Mutating a nanobody against an SCD domain-containing protein

The target is an SCD domain-containing protein from Percomorphaceae, or possibly one domain of it: MFLECVRKPEAKINLYVWSSDVHPEIRSICAEELGRWMRLYSSVFLNDTYLKYMDWMSYDKIPDVRLKCVLGLQSLYGDPIVLPHLDLFTSRFKDRMISMTLDKDHEVALQTMKLLLLISK

The starting binder is a nanobody of 122 residues: QVQLQESGGGLVQAGGSLRLSCAASGSTFSGRPYGWYRQAPGKEREFVATIFTLGTTDYADSVKGRFTISRDNAKNTVYLQMNSLKPEDTAVYYCAVLGPGGYLDDDGYDYWGQGTQVTVSS

Predicted complex (target, then binder):
């Protein structure tokens, strides 16, 4: 369950994401909620500390965790209020996003291609 | 082809330090995770350290606090600073990098260097 992530997101996301023993479903929920918090509470969560966790989770061995990261990024790049704050992240993470179009999981690859199309506007 | 070249290995006394370097050929290696692995005689290859795209690092428990992974994207080079070396650190050290579309699992690295020998004497 992701209750700890919801209640104290910055502290409990760190706790769940860094634990190798955390169940994949919980890691996937944390990735999803992190994307939501960055969009909804951008003054608190849209910064390098939390964007580094998106970077980390995008390399997760479980495809659903990677997928949630990609979908979260789609939500950020599709929000005109958030979009102006993503320039530095885009320049640093662009190569990873391009490489994820070749992800072994078909859905991750497909959604990453859609993300890149959204960014290219 | 992608090539990784390790250097900086050698013989060192226990308690000493070494810095390994991993130079990458090709313009596409910046912004990808790099890893260090090691293999001692008669043992399986084991994880040592990883550095992620945005600079987050992860370490094997056996090296935490003693080893530091870092990168210089301008030089396409990754470093492993090894301090307080122990005889148990004796191994061939390998640099590795993910190819396109990769993710970190037990066997997820696509490109590996030739390795550099590190020997720690008592």
């Amino acid at each position: 369950m992701f209750l700890e992530c919801v209640r104290k997101p910055e502290a409990k996301i760190n706790l769940y994401v860094w634990s190798s023993d955390v169940h994949p479903e919980i890691r996937s929920i944390c990735a999803e909620e992190l994307g939501r918090w960055m969009r909804l509470y951008s003054s608190v969560f849209l910064n390098d500390t939390y964007l580094k966790y998106m970077d980390w989770m995008s390399y997760d061995k479980i495809p659903d965790v990677r997928l949630k990261c990609v979908l979260g990024l789609q939500s950020l790049y599709g929000d005109p209020i958030v979009l102006p704050h993503l320039d530095l992240f885009t320049s640093r993470f662009k190569d990873r996003m391009i490489s994820m179009t070749l992800d072994k999981d078909h859905e991750v690859a497909l959604q990453t291609m859609k993300l890149l199309l959204l960014i290219s506007k | 082809q992608v090539q990784l070249q390790e250097s900086g290995g050698g013989l060192v006394q226990a308690g000493g330090s070494l810095r390994l370097s991993c130079a990458a050929s090709g313009s596409t290696f910046s912004g990808r995770p790099y890893g260090w692995y090691r293999q001692a005689p008669g043992k399986e290859r084991e994880f040592v350290a990883t550095i992620f795209t945005l600079g987050t690092t992860d370490y094997a428990d056996s090296v935490k606090g003693r080893f530091t992974i870092s990168r210089d994207n301008a030089k396409n080079t990754v470093y492993l600073q090894m301090n307080s070396l122990k005889p148990e650190d004796t191994a061939v050290y390998y640099c590795a990098v993910l190819g396109p579309g990769g993710y970190l699992d037990d066997d997820g690295y696509d490109y590996w260097g030739q390795g550099t020998q590190v020997t720690v004497s008592s």

The site is mostly helical. It offers the target's aromatic Trp56, Tyr59, Phe89 and Phe93 among charged residues that include Lys52, Asp55, Lys61, Arg66, Arg92, Asp95 and Arg96. Of the binder's three complementarity-determining loops, CDR1 touches target Tyr59, CDR2 covers the region around target Asp55 and Trp56, and CDR3 reaches from target Tyr59 toward Lys61 and Arg96. Residues are numbered sequentially along each chain, with no antibody numbering scheme.

All the interfaces are generated by a model, and the effects on binding are predicted from them rather than measured. Each mutant is made from the best design so far and compared with it, and mutations are carried forward only where stated.

1. Pro100Lys/Leu104Phe alters CDR3, where Pro100 grazes target Ser99, and Leu104 lies against target Tyr59 and shares a backbone hydrogen bond with it. The pair appears to compromise predicted binding. The mutant cannot be placed reliably on the target, so its contacts offer no explanation and neither mutation can be singled out.

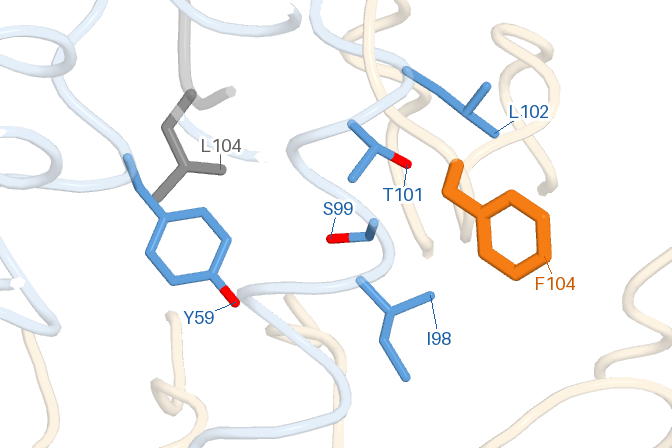
Leu104Phe is overlaid on the earlier design's pose, with the old side chain gray, the new one orange, and target residues including Tyr59, Ser99 and Leu102 blue. Only one of the repeated predictions is pictured each time, with dashes for its possible hydrogen bonds; only those that persist from model to model count as bonds in the text.

2. Arg32Asn replaces a CDR1 arginine that has no lasting contact with the target. Binding is predicted to be essentially unchanged. Asn32 only brushes target Tyr59, and binder Thr53 gains a contact with target Phe93. The arginine's length and charge seem to contribute little here.

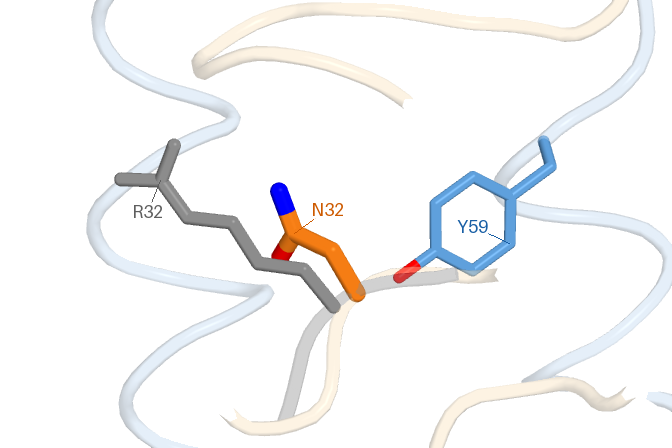
Arg32Asn is shown with target Tyr59.

3. Leu104Ile exchanges the CDR3 leucine on target Tyr59 for its isomer. The modelled grip on the target loosens. No dependable bound structure emerges, so the cause is uncertain. Isoleucine branches nearer the main chain, which might disturb the packing or the backbone hydrogen bond, and hydrophobicity alone seems insufficient.

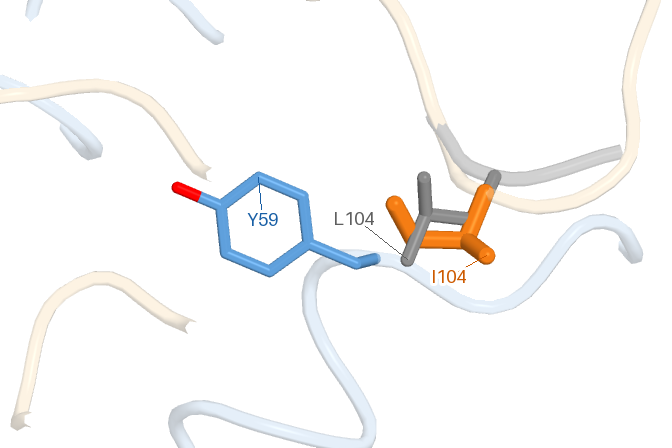
Leu104Ile is drawn with Tyr59 of the target.

4. Phe52Leu/Tyr103Met removes two aromatic rings, one in CDR2 that meets target Trp56 and Tyr59, and one in CDR3 that meets target Tyr59, Lys61, Arg66 and Lys104. Predicted affinity worsens. The model settles on no clear binding arrangement, and this mutant alone cannot show which mutation is responsible.

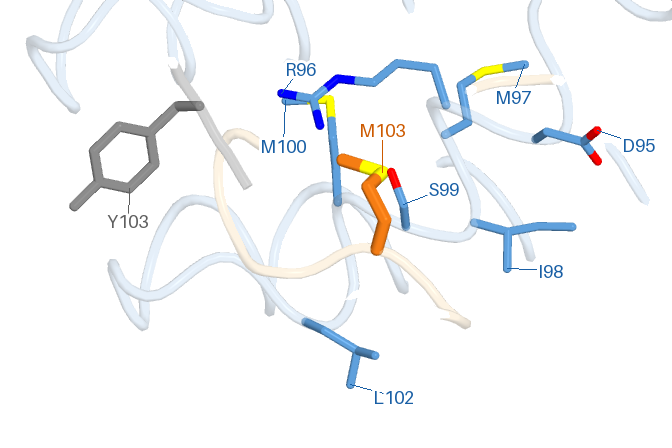
Tyr103Met is overlaid on the earlier design's pose, with target residues including Arg96, Ser99 and Leu102.

5. Arg32Asn/Phe52Leu combines the change at the unengaged CDR1 arginine with replacement of the ring on target Trp56 and Tyr59. According to the model, the pair probably boosts affinity greatly, and it becomes the best design so far. Leu52 lies against target Asp55 and Trp56, while Asn32 makes no steady contact. Binder Thr50, Thr53 and Leu54 gain contacts with target Trp56, Phe93 and Leu51, respectively. Since Arg32Asn alone is neutral, the gain points to Phe52Leu, at least alongside Asn32. The smaller side chain may let CDR2 seat more closely, which also casts suspicion on Tyr103Met in mutant 4.

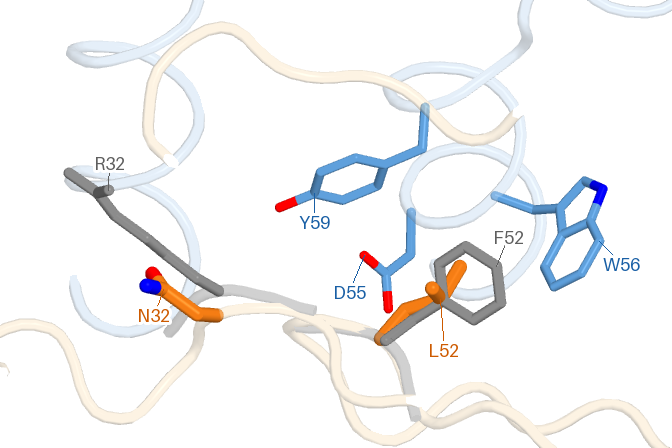
Phe52Leu and Arg32Asn are shown with target Asp55, Trp56 and Tyr59.

6. Tyr103Asp puts a carboxylate in place of the CDR3 ring that rests on target Tyr59, Lys61 and Arg66. In the calculation, it appears to impair binding. Asp103 still touches target Lys61 and forms salt bridges with target Arg66 and Lys104, but no longer reaches Tyr59. Charged groups must shed water to pair, and these bridges probably do not repay the lost aromatic packing.

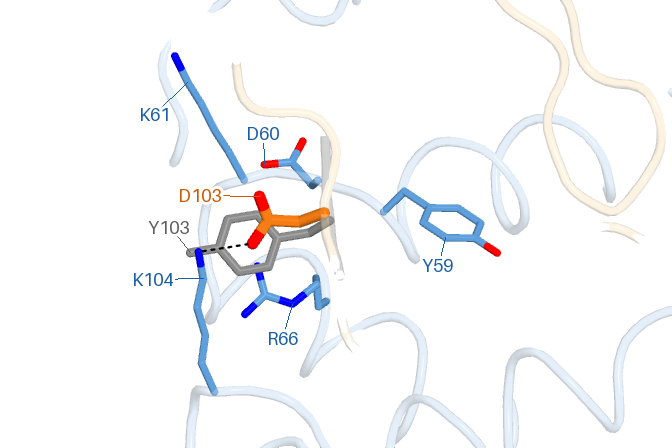
Tyr103Asp is shown with target Tyr59, Lys61, Arg66 and Lys104.

7. Thr50Asn/Thr53Lys changes two CDR2 threonines. Thr50 touches target Trp56, while Thr53 hydrogen-bonds to target Tyr59, bonds through its backbone to Asp55 and touches Phe93. Binding is predicted to weaken. Lys53 forms a salt bridge with target Asp95 but lacks the hydrogen bond to Tyr59. Asn50 disengages, and binder Leu54, Thr56 and Asp58 each lose a contact, suggesting that the fit of the whole loop outweighs an added ion pair.

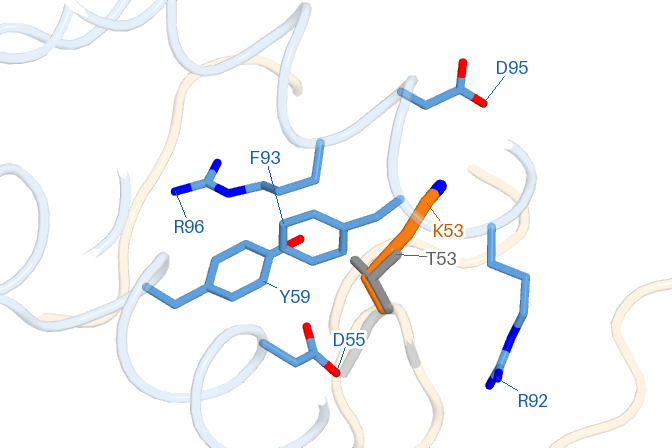
Thr53Lys is drawn with target residues including Asp55, Tyr59, Phe93 and Asp95.

8. Leu52Phe/Asp105Trp restores phenylalanine where leucine meets target Asp55 and Trp56, and enlarges a CDR3 residue that touches target Lys61. The predicted grip loosens sharply. Trp105 reaches target Trp18, Ser20 and Arg27 as well as Lys61, but binder Phe52 and Thr56 lack the contacts with target Asp55, and binder Thr50 leaves target Trp56. Undoing the CDR2 fit is a plausible cause, although the tryptophan may share the blame.

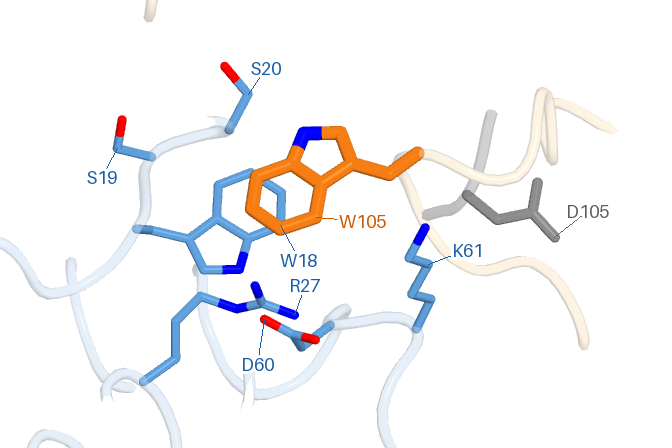
Asp105Trp is shown with target Trp18, Ser20, Arg27 and Lys61.

9. Tyr103Ile/Leu104Lys replaces two CDR3 neighbours on target Tyr59, the first of which also meets target Lys61 and Arg66. Computed affinity is much worse. Ile103 keeps those two basic partners but loses the tyrosine. Lys104 preserves the backbone hydrogen bond and lies against target Trp56 and Tyr59. Both the missing ring and a charge set against aromatic surface could be costly.

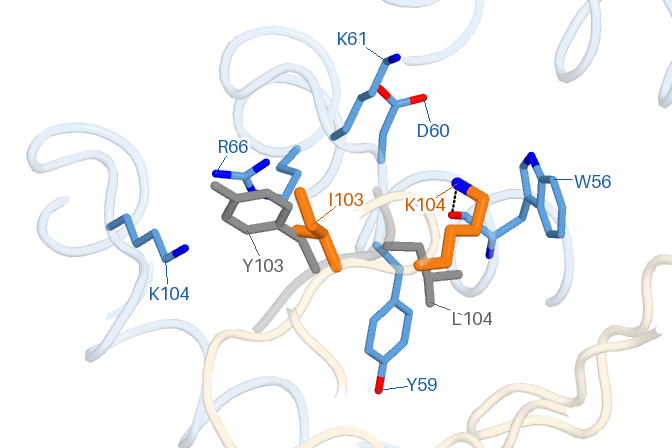
Tyr103Ile/Leu104Lys is shown with target Trp56, Tyr59, Lys61 and Arg66.

10. Pro100Ser/Gly102Trp alters a CDR3 proline that skims target Ser99 and Leu102, and a glycine whose backbone hydrogen-bonds to target Arg96. By the model's estimate, the pair probably lowers affinity. Trp102 retains that bond and adds contacts with target Leu102, Asp103 and Lys104, while Ser100 has no steady partner. The contacts do not explain the loss, though the loop's shape may depend on its proline or glycine.

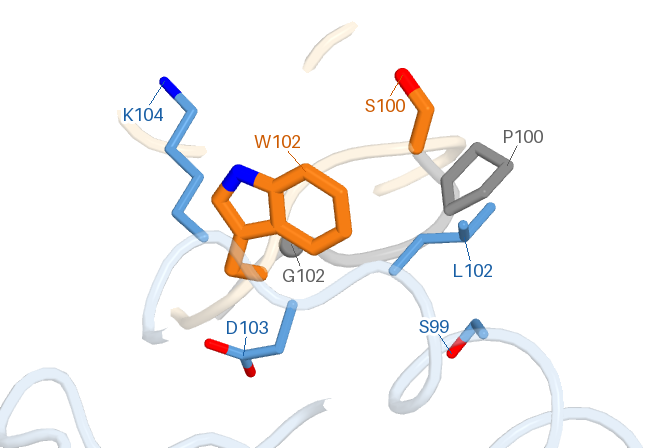
Gly102Trp and Pro100Ser are drawn with target Ser99, Leu102, Asp103 and Lys104.

11. Gly101Arg adds a long cationic side chain where CDR3 lightly touches target Arg96, Ser99, Leu102 and Asp103. It appears to compromise modelled binding. Arg101 rests on target Leu102 and hydrogen-bonds to its backbone, and binder Tyr103 gains hydrogen bonds to target Asp103 and Lys104. These gains leave the result unexplained, but giving up glycine's backbone freedom may carry a cost.

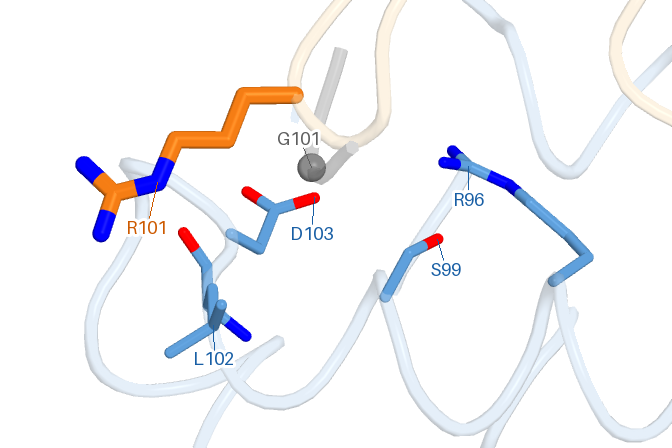
Gly101Arg is shown with target Arg96, Ser99, Leu102 and Asp103.

12. Pro33Leu/Leu98Ala enlarges a CDR1 residue and trims a CDR3 residue, both in contact with target Tyr59. Predicted binding stays about level with the best design so far, and the pair is not kept. Leu33 holds the tyrosine contact and Ala98 loses it. Binder Thr56 parts from target Asp55, while the gains include a salt bridge from binder Asp107 to target Lys61. These changes may roughly cancel.

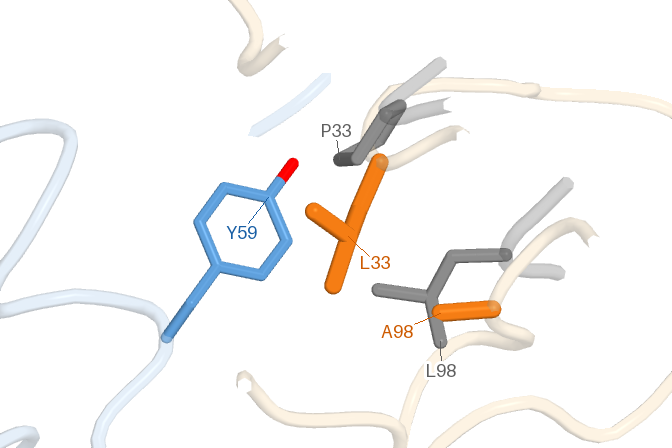
Pro33Leu/Leu98Ala is drawn with target Tyr59.

13. Thr53Tyr/Leu54Asn changes the middle of CDR2. Thr53 hydrogen-bonds to target Asp55 and Tyr59, while Leu54 sits among target Leu51, Phe89 and Phe93, its backbone bonded to Asp55 and Arg92. The computed grip becomes far looser. Tyr53 finds no steady partner, Asn54 only grazes the surface, and binder Leu52 and Thr56 lose contacts too. A bulky ring and a polar amide probably fit poorly where a small hydroxyl and a hydrophobic side chain sat, though their effects are not separated.

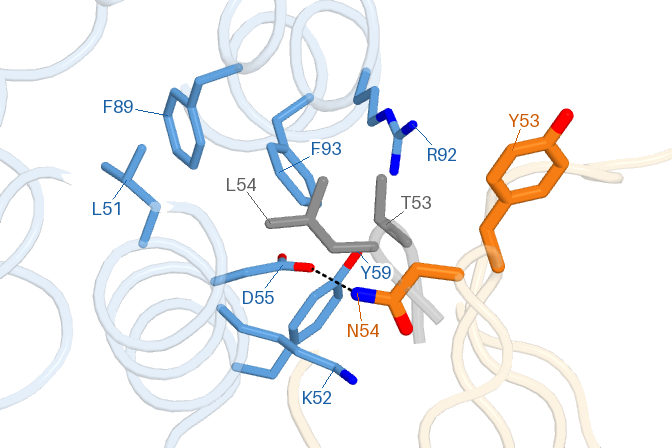
Thr53Tyr/Leu54Asn is shown with target Leu51, Asp55, Tyr59, Phe89, Arg92 and Phe93.

14. Pro33Val/Leu98Ile places beta-branched side chains at two binder positions that touch target Tyr59. Predicted affinity falls steeply. Val33 keeps its contact, Ile98 scarcely reaches the ring, and binder Thr56 loses target Lys52 and Asp55. Mutant 12 tolerates similar losses, so the contacts explain little, but branching near the backbone may distort the loops.

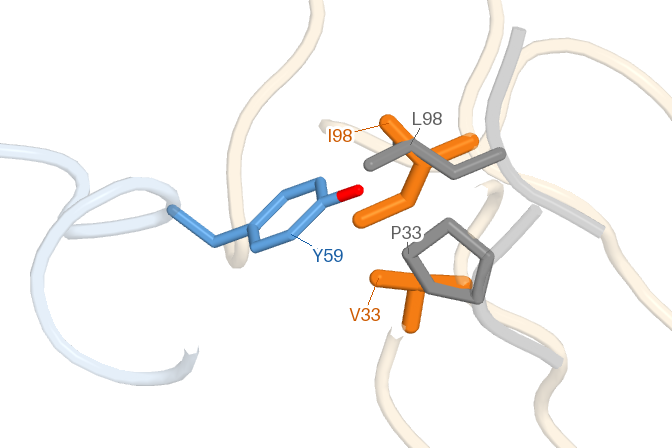
Pro33Val/Leu98Ile is shown with target Tyr59.

15. Leu52Asn/Gly101Glu puts an amide in place of the leucine on target Asp55 and Trp56, and an acid in place of the glycine near target Arg96 and Asp103. The model indicates that the pair probably lowers affinity a great deal. No trustworthy complex is obtained. Less hydrophobic cover for target Trp56 and a less pliable CDR3 are both possible causes.

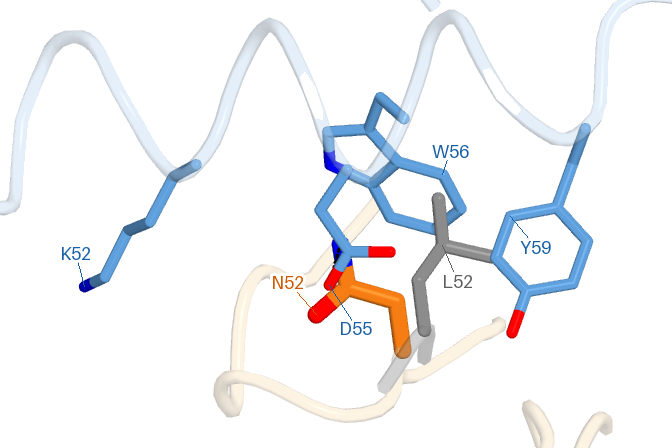
Leu52Asn is drawn with target Lys52, Asp55, Trp56 and Tyr59.

16. Gly102Pro replaces the CDR3 glycine whose backbone bonds to target Arg96. It appears to compromise predicted binding severely. The mutant's position on the target is unresolved. Proline restricts the backbone and has no amide hydrogen, so it may exclude a loop conformation that glycine allows.

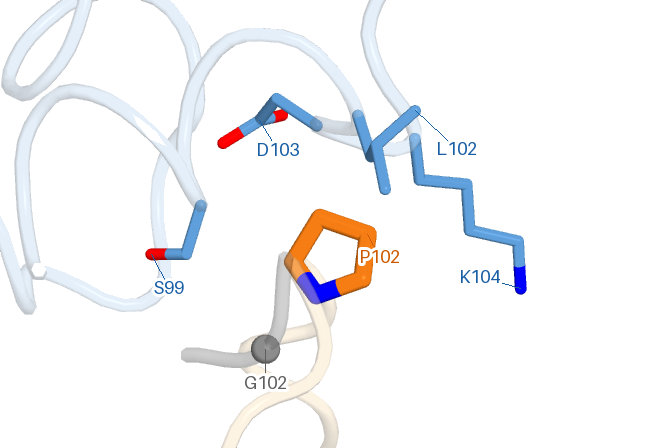
Gly102Pro is shown with target Ser99, Leu102, Asp103 and Lys104.

17. Gly55Glu adds an acidic side chain where CDR2 brushes target Asp55 and Arg92. Binding is predicted to improve, and this mutant becomes the best design so far. Glu55 makes only glancing contact with target Lys52, Asp55 and Arg92, so no specific bond accounts for the gain. Longer-range attraction to the two basic residues may contribute.

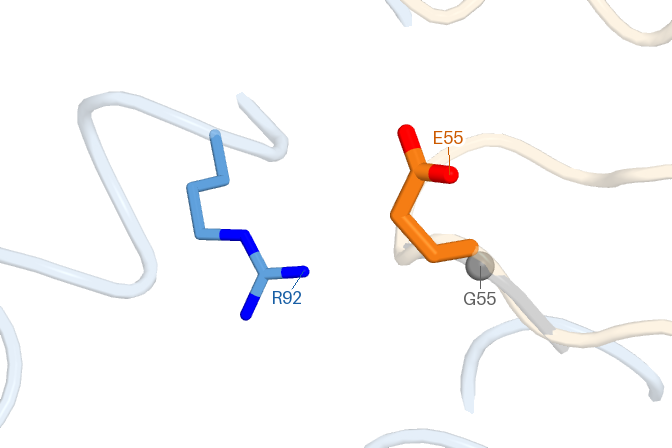
Gly55Glu is drawn with target Arg92.

18. Gly31Val/Pro33Ala alters CDR1, where Gly31 skims target Tyr59 and Pro33 rests against it. The modelled grip tightens, and both mutations are kept. Ala33 still meets the tyrosine, while Val31 has no steady partner. Binder Phe29 leaves target Asp95 and Arg96, and binder Ser30 and Asn32 engage that aspartate, the serine through a hydrogen bond. The benefit probably comes from a rearranged loop and cannot be assigned to either mutation alone.

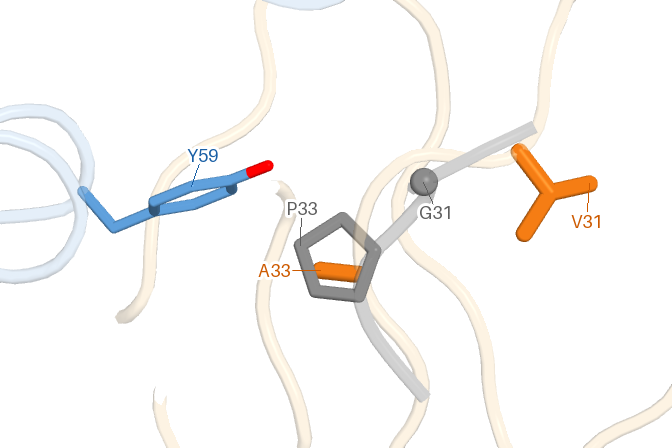
Gly31Val/Pro33Ala is shown with target Tyr59.

The best design overall carries Gly31Val/Arg32Asn/Pro33Ala/Phe52Leu/Gly55Glu. Its interface is modelled with confidence, and it is predicted to bind far better than the starting nanobody. Its sequence is: QVQLQESGGGLVQAGGSLRLSCAASGSTFSVNAYGWYRQAPGKEREFVATILTLETTDYADSVKGRFTISRDNAKNTVYLQMNSLKPEDTAVYYCAVLGPGGYLDDDGYDYWGQGTQVTVSS

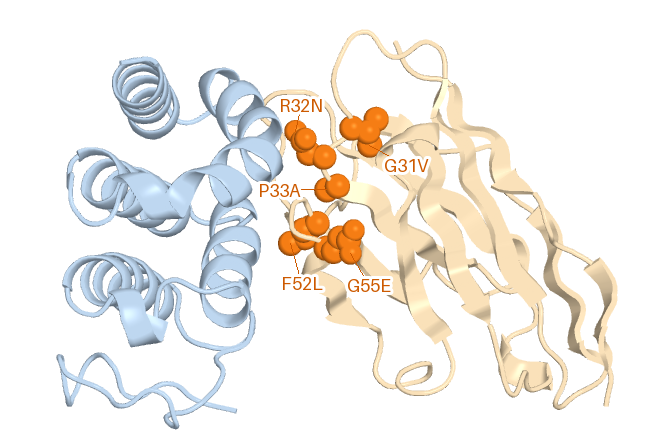
The whole final complex shows the target in pale blue and the binder in pale orange, with side chains that differ from the start as orange spheres.

The predictions favor a binder whose CDR2 fits closely around target Asp55, Trp56 and Tyr59. In that loop they prefer leucine to phenylalanine at position 52, a small hydrogen-bonding threonine at 53, and leucine at 54 for the hydrophobic patch of target Leu51, Phe89 and Phe93. Binder Thr50, Thr56 and Asp58 complete the cover of target Trp56, and glutamate is preferred to glycine at binder position 55, near the target's basic residues.

In CDR3 they favor aromatic Tyr103 across target Tyr59, Lys61 and Arg66, Leu104 with its backbone paired to the target's, and glycines at positions 101 and 102. In CDR1 they favor Val31 and Ala33 together, with binder Ser30 and Asn32 meeting target Asp95.

The predictions discourage replacing the CDR3 glycines at 101 and 102, isoleucine at binder position 104, and beta-branching at 33 and 98 together. Large side chains at binder position 53 and polar ones at 52 or 54 also fare poorly, though each is seen only in a double mutant. Added salt bridges or contact area bring no predicted benefit here when they come at the expense of the existing packing around target Trp56 and Tyr59.